# Shaping a nanobody against an ester cyclase

The target, an ester cyclase from Chloroflexota: MPKIQAVVQQVLAAWNSHDPARVAAHYTEDCRIVDVAIAQPPVGRAGVQRMFEAYYHAFPDLEIKPDVIITEGNRVAVFWTAHATHQGAILNIPPSGKTVTVRGVNYLMLHDGKVCETLTIWDVAAMLRNLGLLPDL

The starting nanobody, numbered sequentially along its chain: QVQLVESGGGLVQAGGSLRLSCTASGRTSGIINMAWFRQAPGKEREFLATVIWGVDDTYYMDSVKGRFTISRDKGKNTVYLQMDSLKPEDTAVYYCTANTLSNIFEQYWGQGTQVTVSS

Every structure and binding outcome here is a computational prediction, and none comes from an experiment.

## CDR3 and its neighbouring loops

Problem: Do the binder mutations V to M at position 55, N to S at 103 and I to L at 104 improve recognition of the target?

Solution: Yes, predicted recognition improves greatly, making this the best design so far. The pose shifts: binder residue 104 moves from target A37, W122, V124 and M127 to I90 and L91. Binder L101 takes over target W122, and binder N99 hydrogen-bonds to the target's L91 backbone. No mutation can be credited alone.

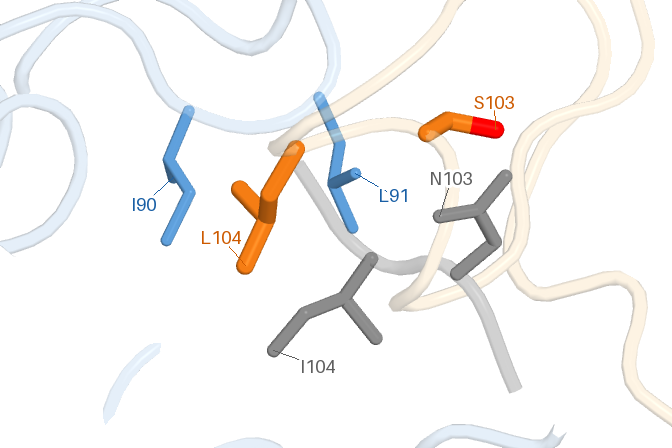
I to L at 104 and N to S at 103 near target I90 and L91, with old side chains gray, new ones orange and target residues blue. Dashes in these pictures mark polar contacts in a single prediction; the description keeps to bonds found in a majority of the models.

Problem: Is binding preserved, improved or reduced following S to D at position 102, L to F at 104 and F to H at 105?

Solution: Sharply reduced in the prediction, with no reliable pose. Binder F105 had rested against target I38, P42, M51, A54 and Y55, a hydrophobic patch that may suit polar histidine poorly.

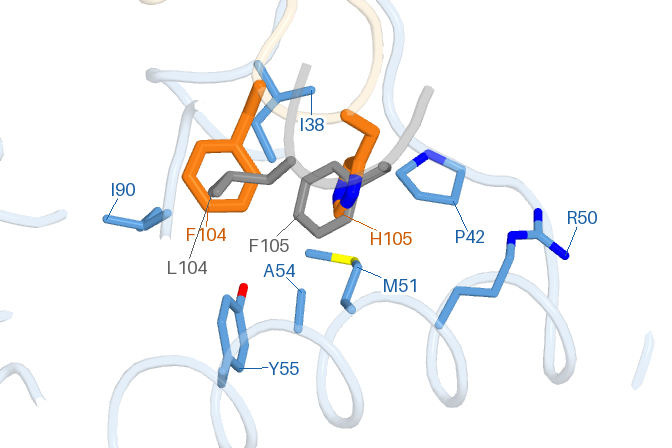
F to H at 105 and L to F at 104, near target Y55 and I90.

Problem: Do N to Y at position 33, D to T at 57 and T to E at 97 help or hurt?

Solution: They hurt predicted binding badly, leaving the placement uncertain. Bulky tyrosine probably cannot reproduce binder N33's hydrogen bond to the target's L91 backbone.

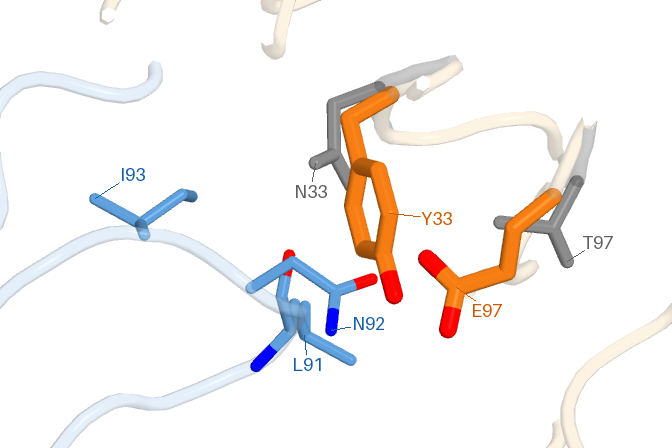
N to Y at 33 and T to E at 97, beside target L91 and N92.

Problem: For tighter binding, is the variant with F to L at position 105 and E to D at 106 worth synthesizing?

Solution: No, it is predicted to bind far worse and docks unconvincingly. Binder E106 had no lasting contact, so suspicion falls on losing F105's ring.

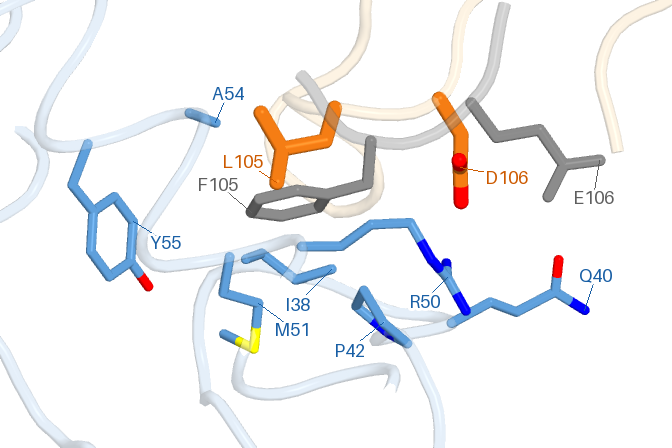
F to L at 105 and E to D at 106, near target R50 and M51.

Problem: Do I to D at position 52, S to T at 102 and L to Q at 104 leave binding better or worse?

Solution: Far worse as modelled, with no dependable pose. Binder I52 had covered target I93 and L133, and binder L104 target I90 and L91. Polar replacements probably suit these greasy surfaces badly.

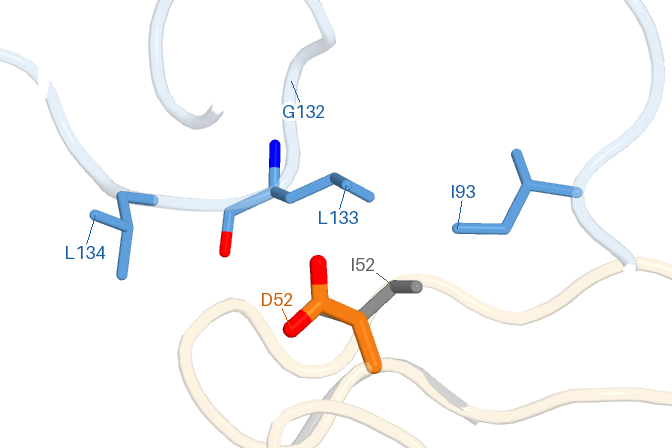
I to D at 52, beside target I93 and L133.

## Around the target's 90–94 loop

Problem: Would N to A at position 33 with Y to V at 59 bind less well than the best design so far?

Solution: Yes, much less well by prediction, and no clear pose emerges. Alanine cannot make binder N33's side-chain hydrogen bond, and valine offers less surface to target I93 and P94.

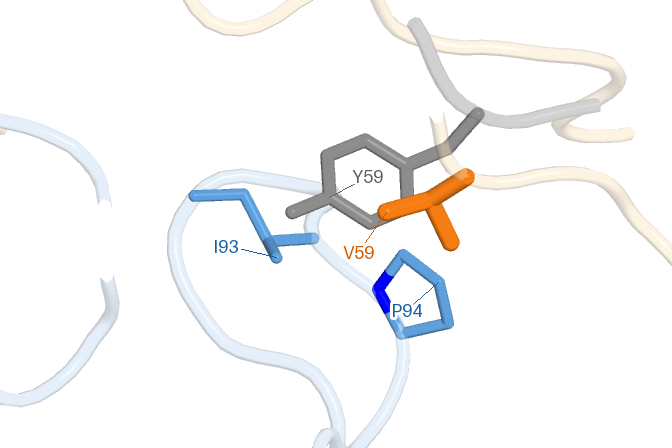
Y to V at 59, beside target I93 and P94.

Problem: Do I to F at position 52, M to V at 55 and N to K at 99 improve recognition?

Solution: No, computed recognition worsens greatly, without a credible pose. Binder N99 had hydrogen-bonded to target L91 and N92, a geometry that long, charged lysine may not match.

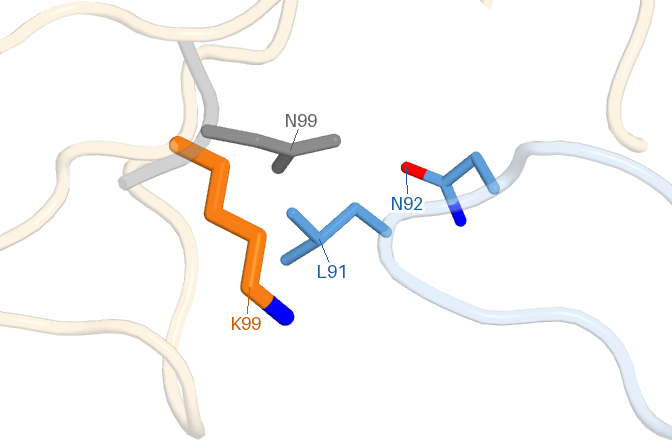
N to K at 99, beside target L91 and N92.

Problem: Is binding preserved, improved or reduced after L to V at position 104 and E to D at 106?

Solution: Predicted binding is reduced. In a shifted pose, the new residues hydrogen-bond to the target backbone at A37, A39 and Q40. That apparently fails to offset losses that include binder I32's packing and N99's hydrogen bond at target L91.

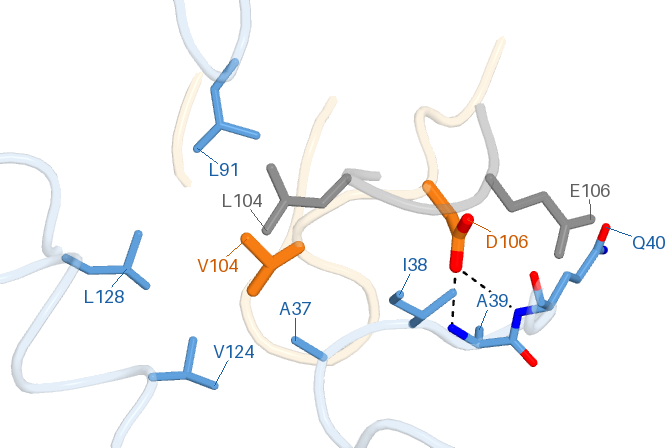
L to V at 104 and E to D at 106, near target A37 and A39.

Problem: Do I to F at position 52 and E to D at 106 help or hurt?

Solution: They severely hurt modelled binding, and the pose is unresolved. Phenylalanine is hydrophobic, but may be too bulky where binder I52 meets target I93 and L133.

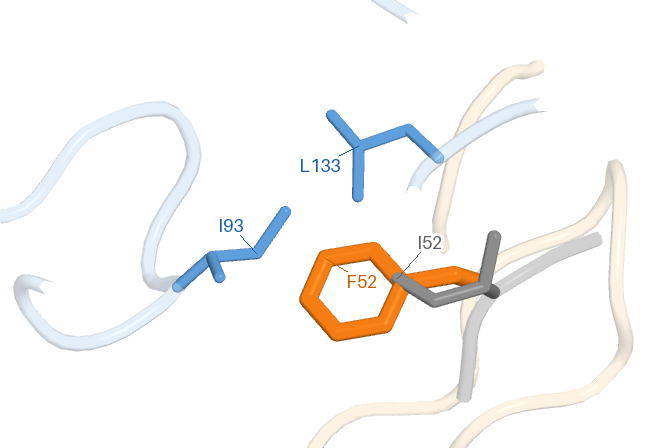
I to F at 52, beside target I93 and L133.

Problem: Is the variant with Y to W at position 59, N to Y at 99 and L to Y at 101 worth making?

Solution: No, expect far weaker binding. The pose shifts, and binder Y99 touches target L91 and N92 without asparagine's hydrogen bonds. Binder residue 101 trades target A37, W122 and V124 for L128.

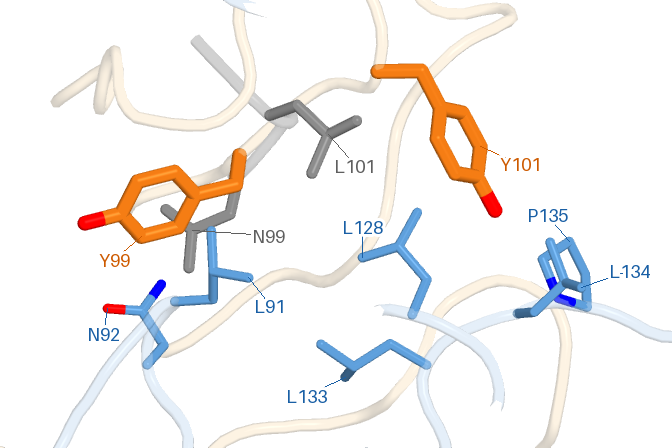
L to Y at 101 and N to Y at 99, near target L91 and L128.

Problem: Do N to Q at position 99 and L to V at 104 leave binding better or worse?

Solution: Far worse by prediction, with no trustworthy pose. Glutamine keeps the amide, but its extra carbon may misplace that group against target L91 and N92. The shorter valine may contribute too.

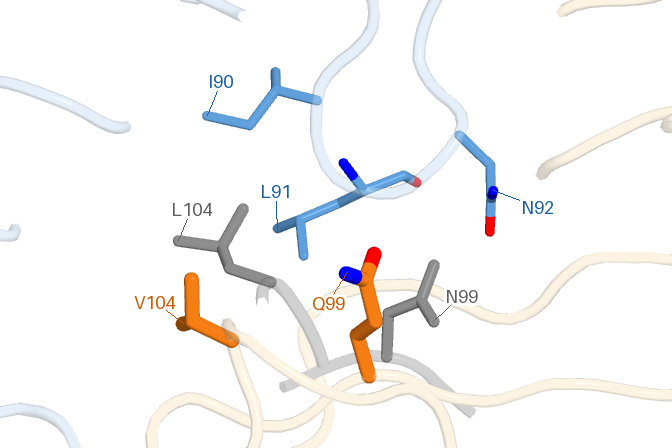
N to Q at 99 and L to V at 104, near target L91 and N92.

Problem: Would N to L at position 33, N to M at 99 and F to L at 105 weaken binding?

Solution: Yes, greatly, as computed. The binder adopts a different pose, with L33 and M99 lacking the asparagines' hydrogen bonds. Its residue 105 leaves the patch around target Y55 for target I93.

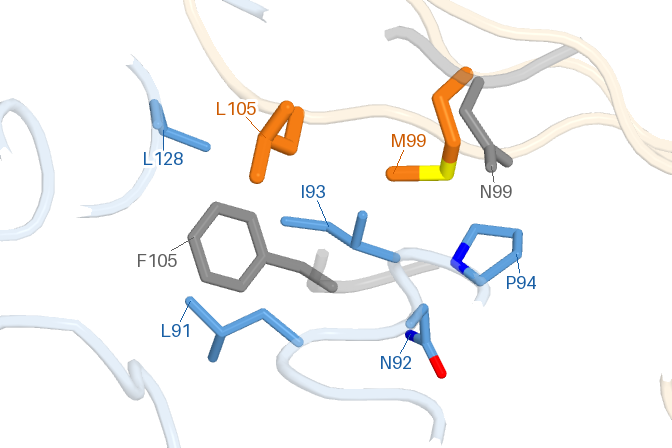
F to L at 105 and N to M at 99, near target N92 and I93.

## The flanking hydrophobic surfaces

Problem: Do M to V at position 55, Y to I at 59 and E to D at 106 improve recognition?

Solution: Yes, predicted recognition improves, and this becomes the best design so far. Binder D106 forms a salt bridge with target R50, while binder V55 keeps target L134 and P135 and binder I59 only grazes target I93 and P94. The bridge plausibly helps, although earlier D106 variants fare worse, so context seems to matter.

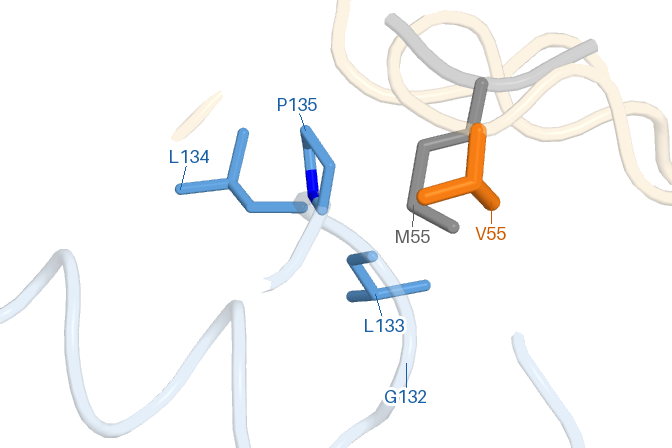
M to V at 55, beside target L134 and P135.

Problem: Is binding preserved, improved or reduced following G to A at position 54, L to F at 101 and F to L at 105?

Solution: Much reduced in the model. Binder L105 retains target I38 and M51 but loses P42, A54 and Y55, suggesting that leucine underfills this patch. Binder residue 101 leaves target A37 and V124 for L128.

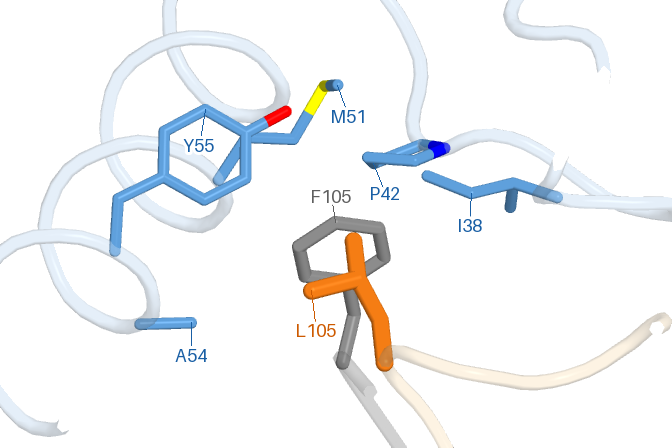
F to L at 105, near target I38, M51 and Y55.

Problem: Do I to Y at position 59, L to I at 104 and Q to G at 107 help or hurt?

Solution: They hurt predicted binding greatly. As the pose shifts, binder residue 104 loses target I90, binder V55 leaves target L134 and P135, and binder N99's hydrogen bond to target N92 breaks.

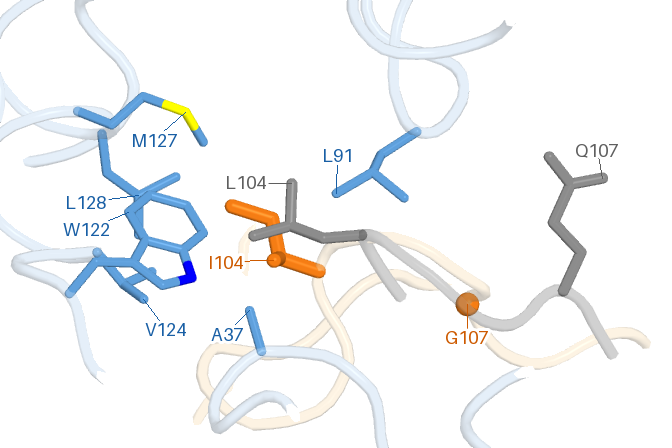
L to I at 104 and Q to G at 107, with target A37 and L91.

Problem: Is the variant with I to V at position 52, V to L at 55 and L to F at 104 worth synthesizing?

Solution: No, its predicted binding is far worse. The mutated residues keep their partners, though binder I32 and N33 lose packing against target L128 and I93, respectively. These changes hardly explain so large a drop.

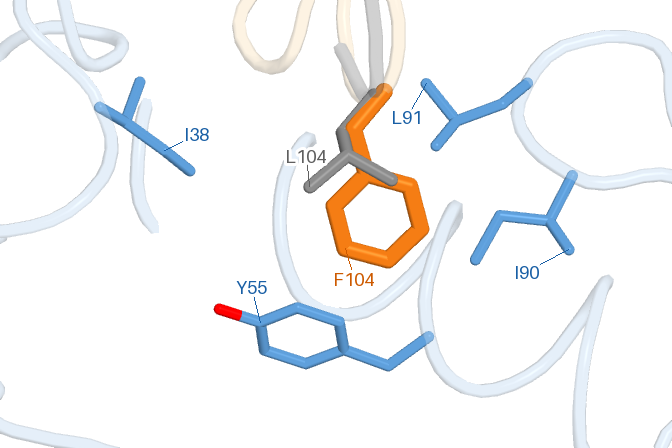
L to F at 104, beside target I90 and L91.

Problem: Do G to A at position 54 and L to I at 101 leave binding better or worse?

Solution: Better, by prediction, and both mutations carry forward. Binder A54's added methyl meets target L134, while binder I101 keeps target V124 and exchanges A37 for I38. Either could improve the hydrophobic fit.

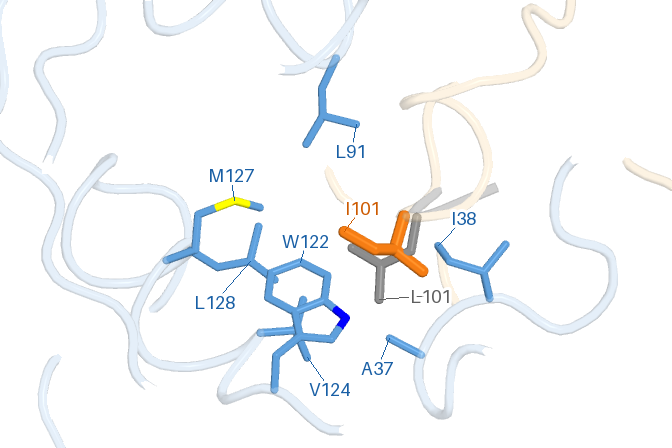
L to I at 101, beside target I38 and V124.

Problem: Would I to Y at position 32, A to Q at 54 and S to L at 103 weaken binding?

Solution: Yes, modelled binding falls steeply, with no settled pose. Tyrosine may crowd binder I32's niche among target L91, L128 and L133, and polar glutamine may suit target L134 poorly.

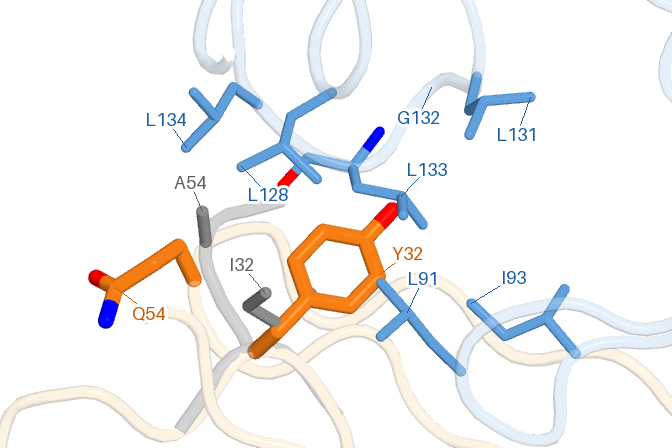
I to Y at 32 and A to Q at 54, near target L128 and L134.

## What this target wants

The best design overall carries G to A at position 54, Y to I at 59, L to I at 101, N to S at 103, I to L at 104 and E to D at 106.

Its sequence: QVQLVESGGGLVQAGGSLRLSCTASGRTSGIINMAWFRQAPGKEREFLATVIWAVDDTIYMDSVKGRFTISRDKGKNTVYLQMDSLKPEDTAVYYCTANTISSLFDQYWGQGTQVTVSS

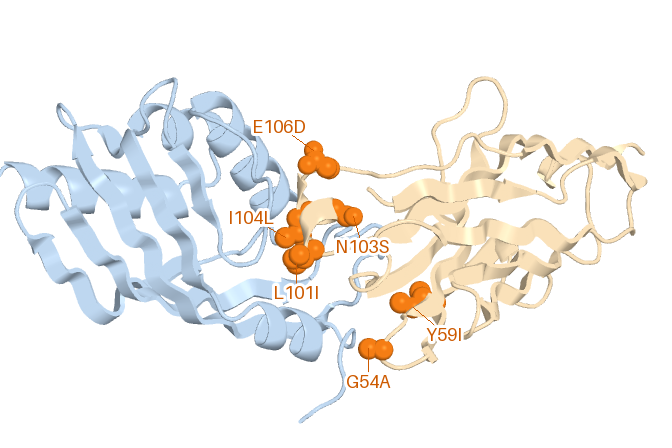
The final complex, with the target pale blue, the binder pale orange and side chains changed from the start as orange spheres.

The predictions favor a binder that holds the target's L91 backbone with asparagines at 33 and 99, the latter also hydrogen-bonding to target N92. Around these, they favor aliphatic side chains: I32 and I52 against target L133, small A54 and V55 against target L134, I101 against target I38 and V124, and L104 against target I90, L91 and W122. Aromatic F105 covers the patch around target M51 and Y55, and acidic D106 pairs with target R50.

They disfavor replacing the binder's N33, N99 or F105, placing aromatic rings at 32, 52, 101 or 104, and putting polar groups at 52 or 104. Because every variant combines mutations, these preferences for single positions remain inferences.